Side-chain substitutions in a minibinder against a DUF4276 family protein

The target is a DUF4276 family protein.

Target sequence: MGYKLLFILIEGNDDERFFKGVVESSFQERYSAIQFWKYADKNKKVRANFIKSINAMKADYICIGDIDDFPCITARKEKITDGFDKQITVDRIAIVIKEIEGWYLAGLDETASKMLGINKKIKTTDNVIKEHFNQLIPRGMPRSVFMRKILENYDVGVAEGKNKSFGYFRDKWMNDRNKARN

Starting binder sequence: RRRRRDDDDDDLDDAILDIIFDLLGIDDPEYRRRLKRLIKRHGLVEKLIQKVRQGPKKAKKYIEKLAKQ

This is the structural model for those sequences.
């Protein structure tokens, strides 16, 4: 019965906000604490040492990365492991397709979308990129405020249906036994 | 076991201690630097890891005791 740590390695503030708002609670029964680490501004040696440190502490991690312009998840995961000097275990990497903004939008049902001024009917967010997301922000609303309002209205079940990579993440990491195919 | 380590092992110890200090809310740069020097000099990184696994309160008390020596 030890003090169990999970590290969620994320690129930036938008990722951190999403995971704190949507994902963190799904881990609270399994871990004593959940810590976030931003890797984007770290060099390879610092990244590698962080993974070695996690292993030395016998803690767990999940590394989050976007698909970027890679043709498949396997190729992207290999590039990410190179960025950590091969210290990351590939099966601890989770890929966002296309960008985290798609995961944000995926959780809005029609009622929540209208409340936020989103008049388009969005059936899937698998191809949403930052530029599409930014076009939806109400005039005069800071981007971070818009993102927080999305999370206040977020429905994980809706998100699973609108974004395939989020659905895969939910099944593998958030609730393995509860991936419902009703 | 408590022999001098090369620069790569020293960098790893620093990374571990940074994780622990962040976990414990020890933010003061000068205090962190003094603690790193003390803990590494006495070969106490592994012991501190064990204290963290018992909980942050025990680890914090252990650090406070070391800082008074």
């Amino acid at each position: 019965m030890g003090y169990k740590l999970l590290f969620i390695l994320i690129e930036g503030n938008d990722d951190e906000r999403f995971f704190k708002g949507v994902v963190e609670s799904s881990f609270q029964e399994r871990y004593s604490a959940i810590q976030f680490w931003k890797y984007a501004d770290k060099n390879k040696k610092v990244r590698a040492n962080f993974i070695k440190s996690i292993n030395a502490m016998k803690a767990d991690y999940i590394c989050i990365g976007d698909i970027d312009d890679f043709p498949c998840i396997t190729a992207r995961k290999e590039k990410i492991t190179d960025g950590f000097d091969k210290q990351i275990t590939v099966d601890r990497i989770a890929i966002v397709i296309k960008e985290i903004e798609g995961w944000y939008l995926a959780g809005l049902d029609e009622t929540a979308s209208k409340m936020l001024g989103i008049n388009k009917k969005i059936k899937t967010t698998d191809n949403v990129i930052k530029e599409h997301f930014n076009q939806l922000i109400p005039r005069g609303m800071p981007r971070s405020v818009f993102m927080r309002k999305i999370l206040e209205n977020y429905d994980v079940g809706v998100a699973e249906g609108k974004n395939k990579s989020f659905g895969y993440f939910r099944d593998k990491w958030m609730n393995d036994r509860n991936k419902a195919r009703n | 076991r408590r022999r001098r380590r090369d620069d790569d092992d020293d960098d790893l110890d620093d990374a571990i201690l940074d994780i622990i200090f962040d976990l414990l809310g020890i933010d003061d740069p000068e205090y962190r630097r003094r603690l790193k020097r003390l803990i590494k000099r006495h070969g106490l990184v592994e012991k501190l890891i064990q204290k963290v696994r018992q909980g942050p309160k025990k680890a914090k008390k252990y650090i406070e005791k070391l800082a008074k020596q």

Every structure and every effect on binding described here comes from computational prediction, not from measurement.

1. The binder receives arginine in place of Leu12 and valine in place of Ile19, both in its first helix. Leu12 lies against target Lys52 and Ser53, and Ile19 against target Phe7, Phe50, Ser53 and Met57. The result is a large predicted loss, so the starting sequence remains the working design. The variant cannot be placed reliably on the target. Repulsion between arginine and Lys52 is one possible cause.

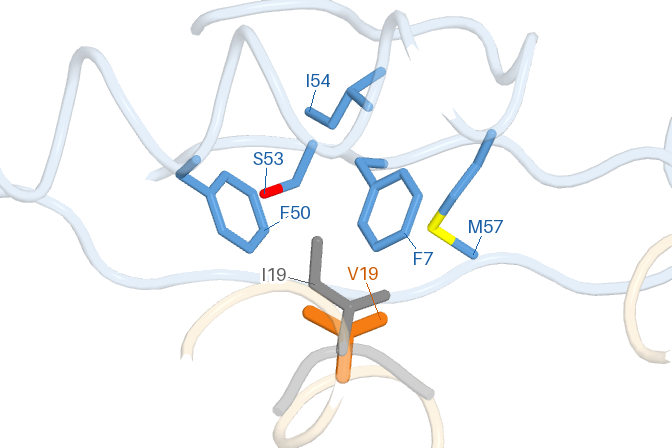
Valine in place of Ile19 near target Phe7, Phe50 and Met57, with the old side chain gray, the new one orange and target residues blue. In every panel, a dashed line is a polar contact in that particular model; a bond that most other predictions lack is treated as absent in the text.

2. Tyrosine goes in place of Leu23, which rests on target Tyr3 and Leu5, and phenylalanine in place of Gln54, a third-helix residue that grazes Tyr3. The pair is predicted to be strongly deleterious. No dependable binding geometry emerges, perhaps because the added rings crowd this end of the interface.

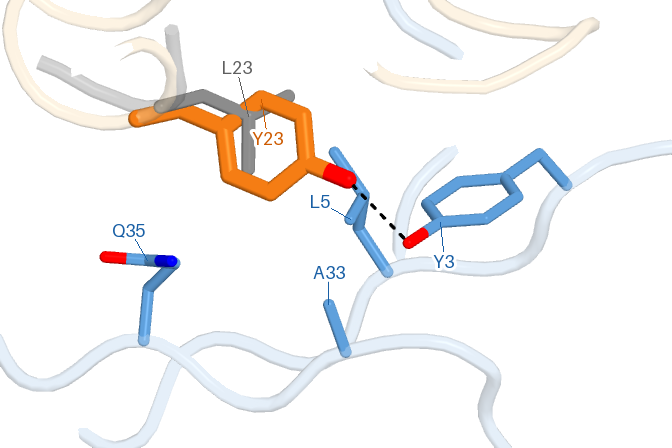
Tyrosine in place of Leu23, with target Tyr3, Leu5 and Gln35.

3. This step puts glutamate in place of Asp11, a salt-bridge partner of target Lys45, and valine in place of Ile19, beside the target's two phenylalanines. A predicted gain follows, and both substitutions enter the working design. Glu11 keeps the salt bridge, possibly with an easier reach, while Val19 keeps target Phe7, Phe50 and Met57 but leaves Ser53. Binder Leu12 also leaves Ser53, and Leu23 trades target Tyr3 for Gln35. Since valine is acceptable here, arginine becomes the likelier cause of the loss in step 1.

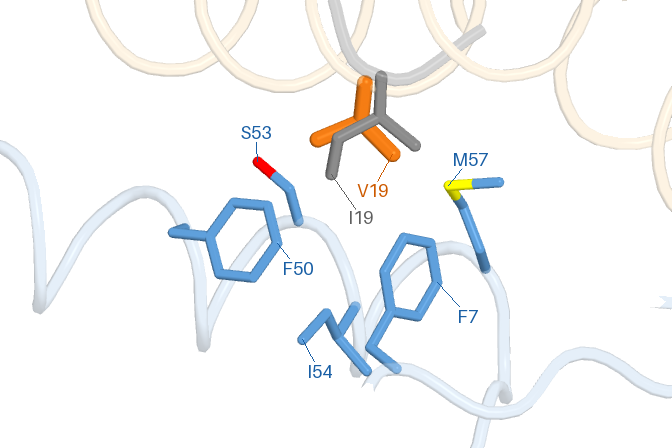
Valine in place of Ile19, with target Phe7, Phe50, Ser53 and Met57.

4. Aspartate is tried in place of both Glu11, which pairs with target Lys45, and Leu12, which leans on target Lys52. The variant is expected to be a much weaker binder. Asp11 still forms the salt bridge, but Asp12 only brushes target Asn49 and Ser53. Although its charge complements Lys52, it makes no bridge, which suggests that nonpolar contact with the lysine's hydrocarbon stem is what counts.

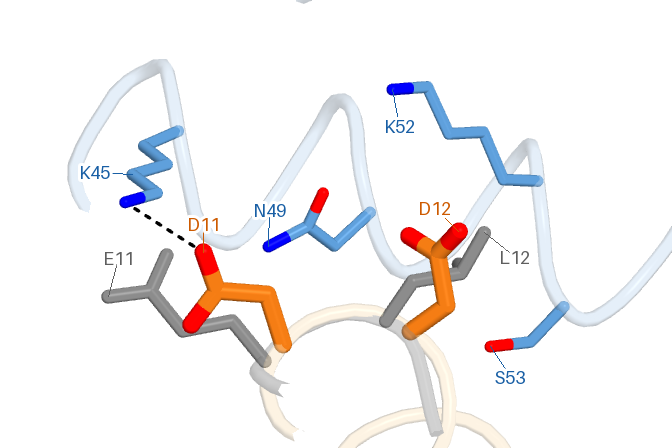
Aspartate in place of both Glu11 and Leu12, with target Lys45, Asn49, Lys52 and Ser53.

5. The binder takes threonine in place of Asp8, its other salt-bridge partner for target Lys45, and phenylalanine in place of Leu12, next to target Lys52. The outcome is a predicted loss. Thr8 makes no lasting contact, while Phe12 covers Lys52 and Ser53. The third helix gains contacts with target Ala56 and Met57, but binder Ile16 loses its backbone hydrogen bond to Ser53 and Ile20 leaves Met57. Either the missing charge or a shift caused by the ring could be responsible.

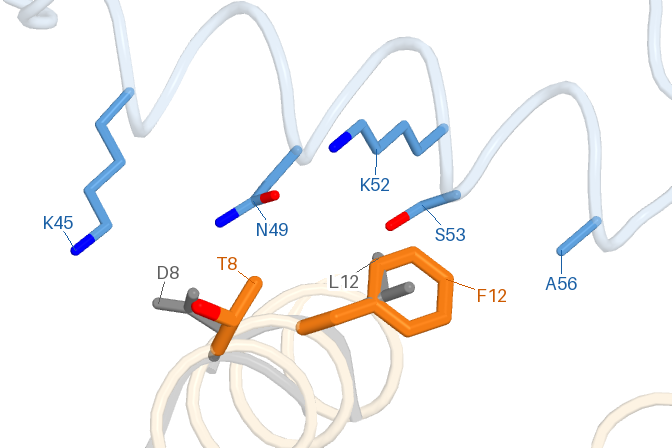
Threonine in place of Asp8 and phenylalanine in place of Leu12, with target Lys45, Lys52 and Ser53.

6. Glutamine stands in place of Glu11, the partner of target Lys45, and leucine in place of Arg53. This third-helix arginine lies along target Lys58 and shares a backbone hydrogen bond with target Tyr3. The combination is predicted to be deleterious. Gln11 reduces the salt bridge to a hydrogen bond, and Leu53 keeps the backbone link but loses Lys58. Binder Ile16 again loses its bond to target Ser53, and extra packing elsewhere apparently does not compensate.

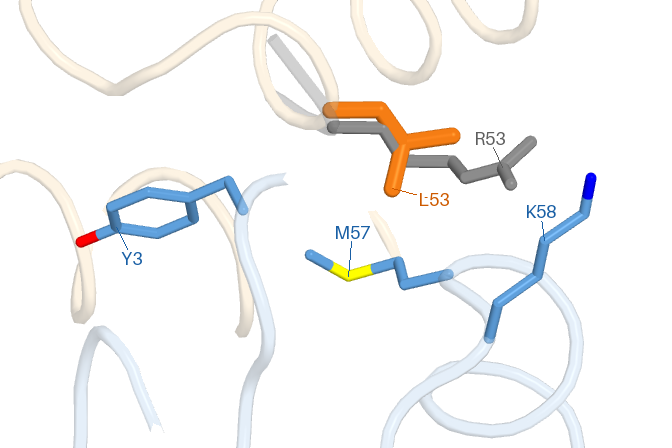
Leucine in place of Arg53, with target Tyr3, Met57 and Lys58.

7. This step introduces glutamine in place of Leu23, which touches target Leu5 and Gln35, and glycine in place of Arg53, which engages target Tyr3 and Lys58. A weaker binder is expected. It settles in a different orientation, with Gln23 against target Met57 and the Gly53 backbone bonded to target Ser53. One or both of the original side chains probably help to position the binder.

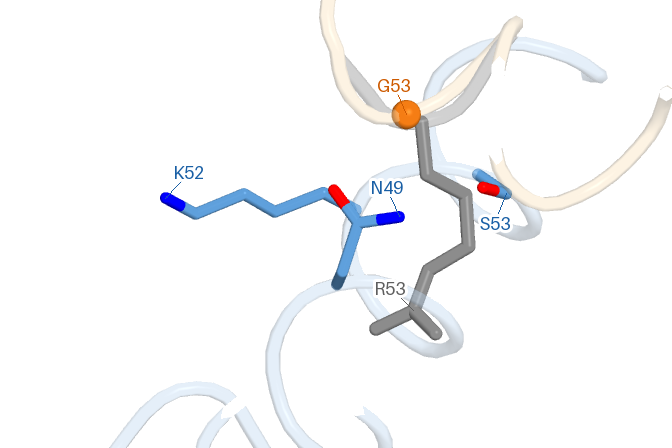
Glycine in place of Arg53, with the old binder overlaid on the new pose near target Asn49, Lys52 and Ser53.

8. Glutamate is set in place of Ala15, which sits against target Asn49, and lysine in place of Arg53, the neighbor of target Tyr3 and Lys58. The predicted loss is large. With no trustworthy arrangement of the complex, contacts cannot explain it, though a long, charged side chain may fit poorly where alanine sat.

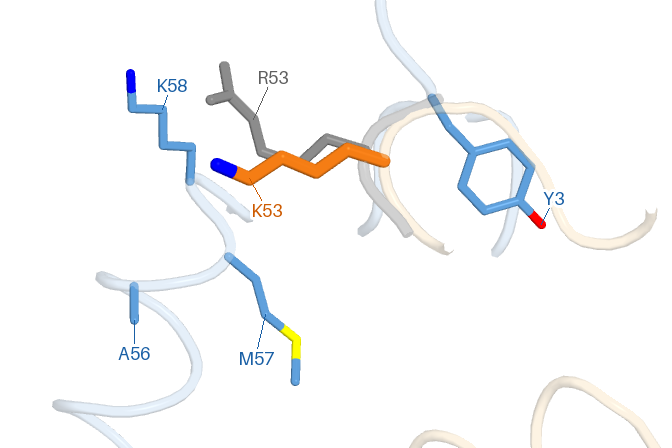
Lysine in place of Arg53, with target Tyr3, Met57 and Lys58.

9. The substitutions are serine in place of Val19, which meets target Phe7, Phe50 and Met57, and leucine in place of Gly55, a loop residue skimming target Tyr3. Together they are predicted to be highly deleterious, and the binder's position becomes uncertain. A hydroxyl is probably a poor match for that hydrophobic patch, and the loop may also need glycine's flexibility.

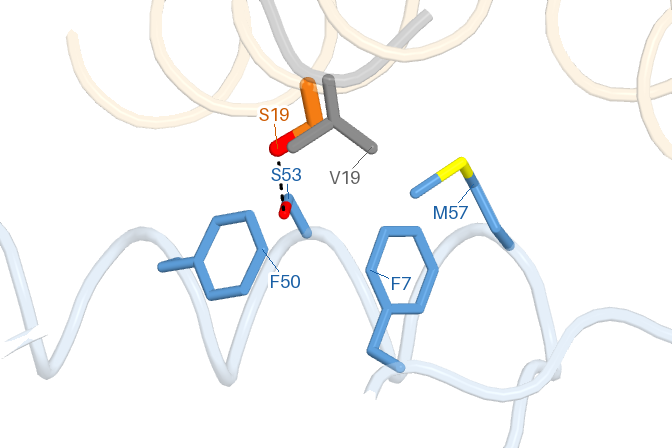
Serine in place of Val19, with target Phe7, Phe50 and Met57.

10. The first helix receives serine in place of Ala15, beside target Asn49, and methionine in place of Asp22, which has no persistent target contact. The pair is predicted to be beneficial and joins the working design. Ser15 stays against Asn49 and adds hydrogen bonds to its backbone and to target Ser53. Met22 only grazes target Phe7 and Phe50, while binder Leu23 now reaches Phe7. The new bonds and the removal of a charge near aromatic rings may both contribute.

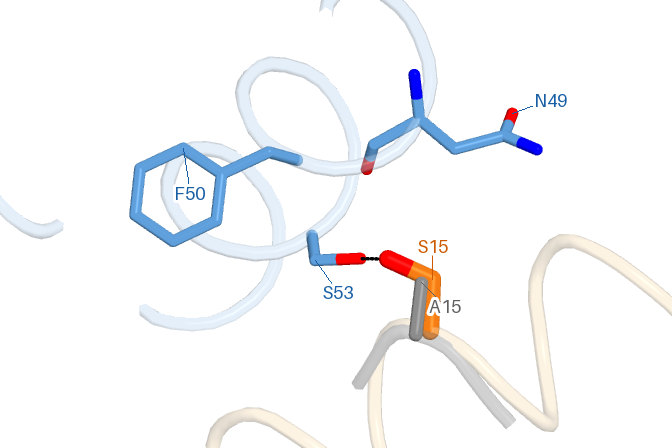
Serine in place of Ala15, with target Asn49, Phe50 and Ser53.

11. Leucine goes in place of Asp8, which bridges to target Lys45, and phenylalanine in place of Leu12, which contacts target Lys52. This brings a large predicted loss. Leu8 finds no stable partner, and Phe12 again spans Lys52 and Ser53. Binder Glu11 and Met22 gain packing, but the hydrogen bonds from Ser15 and Ile16 disappear. As in step 5, a lost charge or a bulky ring seems to unsettle the helix.

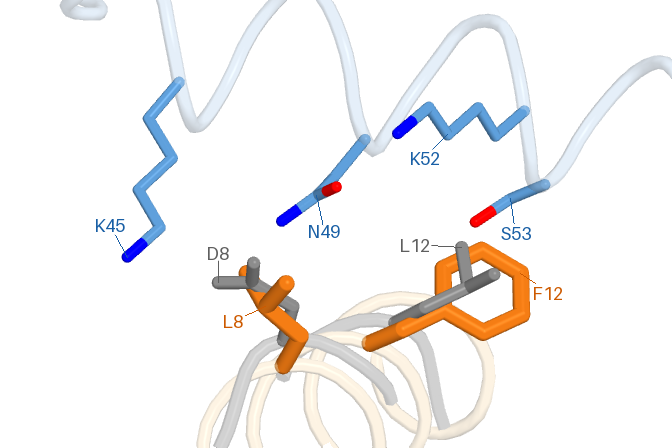
Leucine in place of Asp8 and phenylalanine in place of Leu12, with target Lys45, Lys52 and Ser53.

12. The binder takes valine in place of Ile16, which touches and hydrogen-bonds to target Ser53, and leucine in place of Ile20, which rests on target Met57. It is expected to be a far weaker binder. Both new residues keep those contacts, but binder Ile49 loses target Ala56 and binder Arg53 loses Met57. The isoleucines may help seat the third helix, although the contacts hardly explain so large an effect.

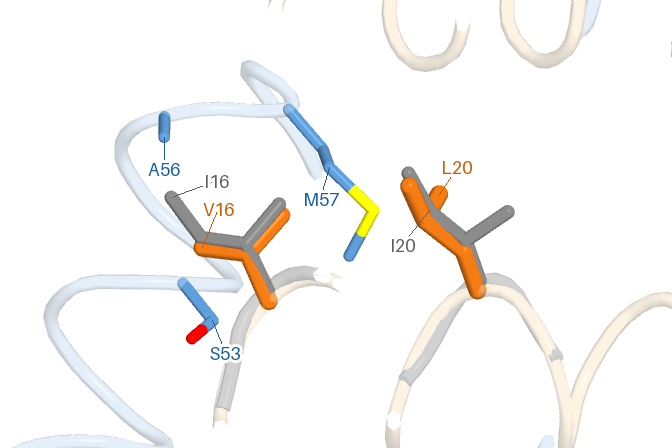
Valine in place of Ile16 and leucine in place of Ile20, with target Ser53, Ala56 and Met57.

13. Alanine is tried in place of Leu12, against target Lys52, and threonine in place of Val19, against target Phe7, Phe50 and Met57. The step is predicted to be strongly deleterious. Ala12 no longer holds the target. Thr19 keeps valine's partners and adds Ser53, while binder Met22 and Leu23 gain contacts and Ile20 loses Met57. Lost packing at position 12 and a hydroxyl in nonpolar surroundings are both plausible costs.

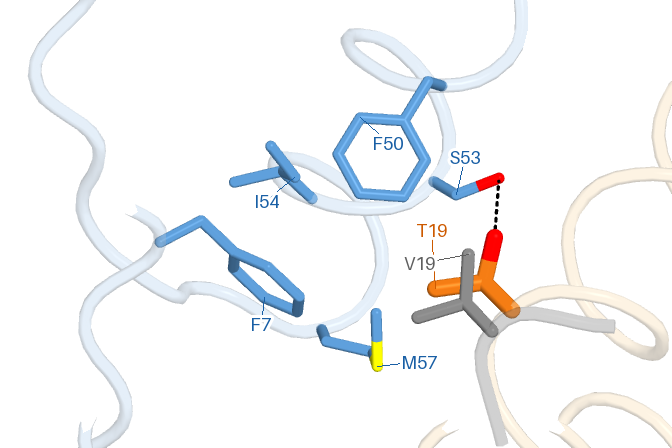
Threonine in place of Val19, with target Phe7, Phe50, Ser53 and Met57.

14. Glutamine goes in place of Arg32 in the binder's second helix, and valine in place of Leu66 in its fourth. Neither original residue is in steady contact with the target. The pair is predicted to be roughly neutral and is not retained. The new side chains also stay clear of the target, which probably explains the indifference.

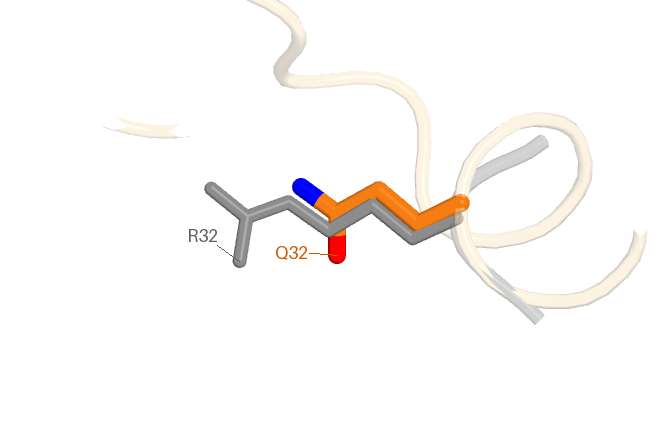
Glutamine in place of Arg32, with no target residue near enough to be drawn.

15. This step combines leucine in place of Ile20, on target Met57, with isoleucine in place of Pro56, a fourth-helix residue lying against target Tyr3. A loss is predicted. Both contacts persist, and binder Met22 even gains target Gln35 and Trp37, so the contacts offer no explanation. Leu20 is shared with step 12 and is therefore suspect, but it is never tested alone.

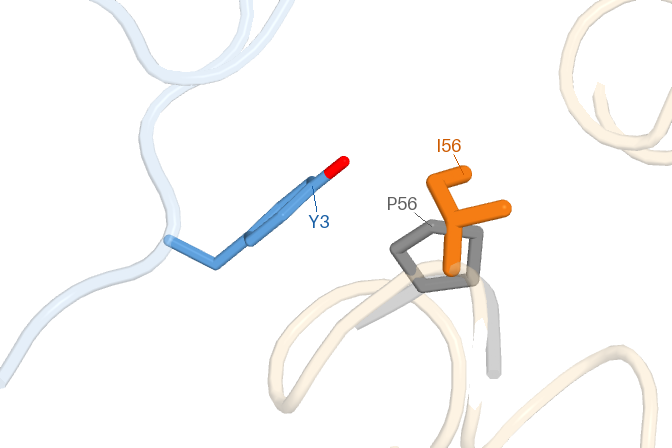
Isoleucine in place of Pro56, with target Tyr3.

The best design is the working design from step 10, a large predicted gain over the start, with a confidently modelled interface. It carries glutamate in place of Asp11, serine in place of Ala15, valine in place of Ile19 and methionine in place of Asp22.

Final binder sequence: RRRRRDDDDDELDDSILDVIFMLLGIDDPEYRRRLKRLIKRHGLVEKLIQKVRQGPKKAKKYIEKLAKQ

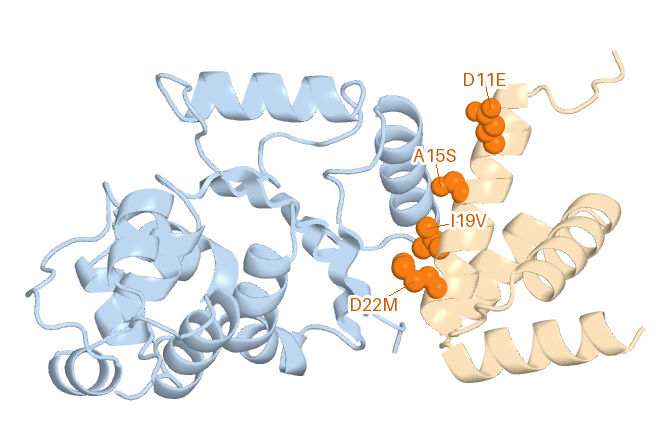
The final complex, with the target pale blue, the binder pale orange and side chains that differ from the start as orange spheres.

The predictions favor a binder whose first helix matches successive regions of the target. Acidic residues at positions 8 and 11 pair with target Lys45, and leucine at 12 lies against target Lys52. A small hydroxyl-bearing side chain at 15 and the backbone of Ile16 supply hydrogen bonds around target Asn49 and Ser53. Aliphatic Val19, Ile20 and Leu23 then cover the target's Leu5, Phe7, Phe50 and Met57, with binder Met22 at the rim. From the later helices, Ile49 meets target Ala56 and Met57, Arg53 engages target Tyr3, Met57 and Lys58, and Pro56 rests on Tyr3.

Because the substitutions come in pairs, individual warnings are inferences. The predictions disfavor designs that neutralize position 8 or 11, put a charged, aromatic or very small residue at 12, make 19 or 23 polar, or replace Arg53. Even conservative exchanges of the isoleucines at 16 and 20 call for caution, and added contacts alone do not ensure a predicted gain.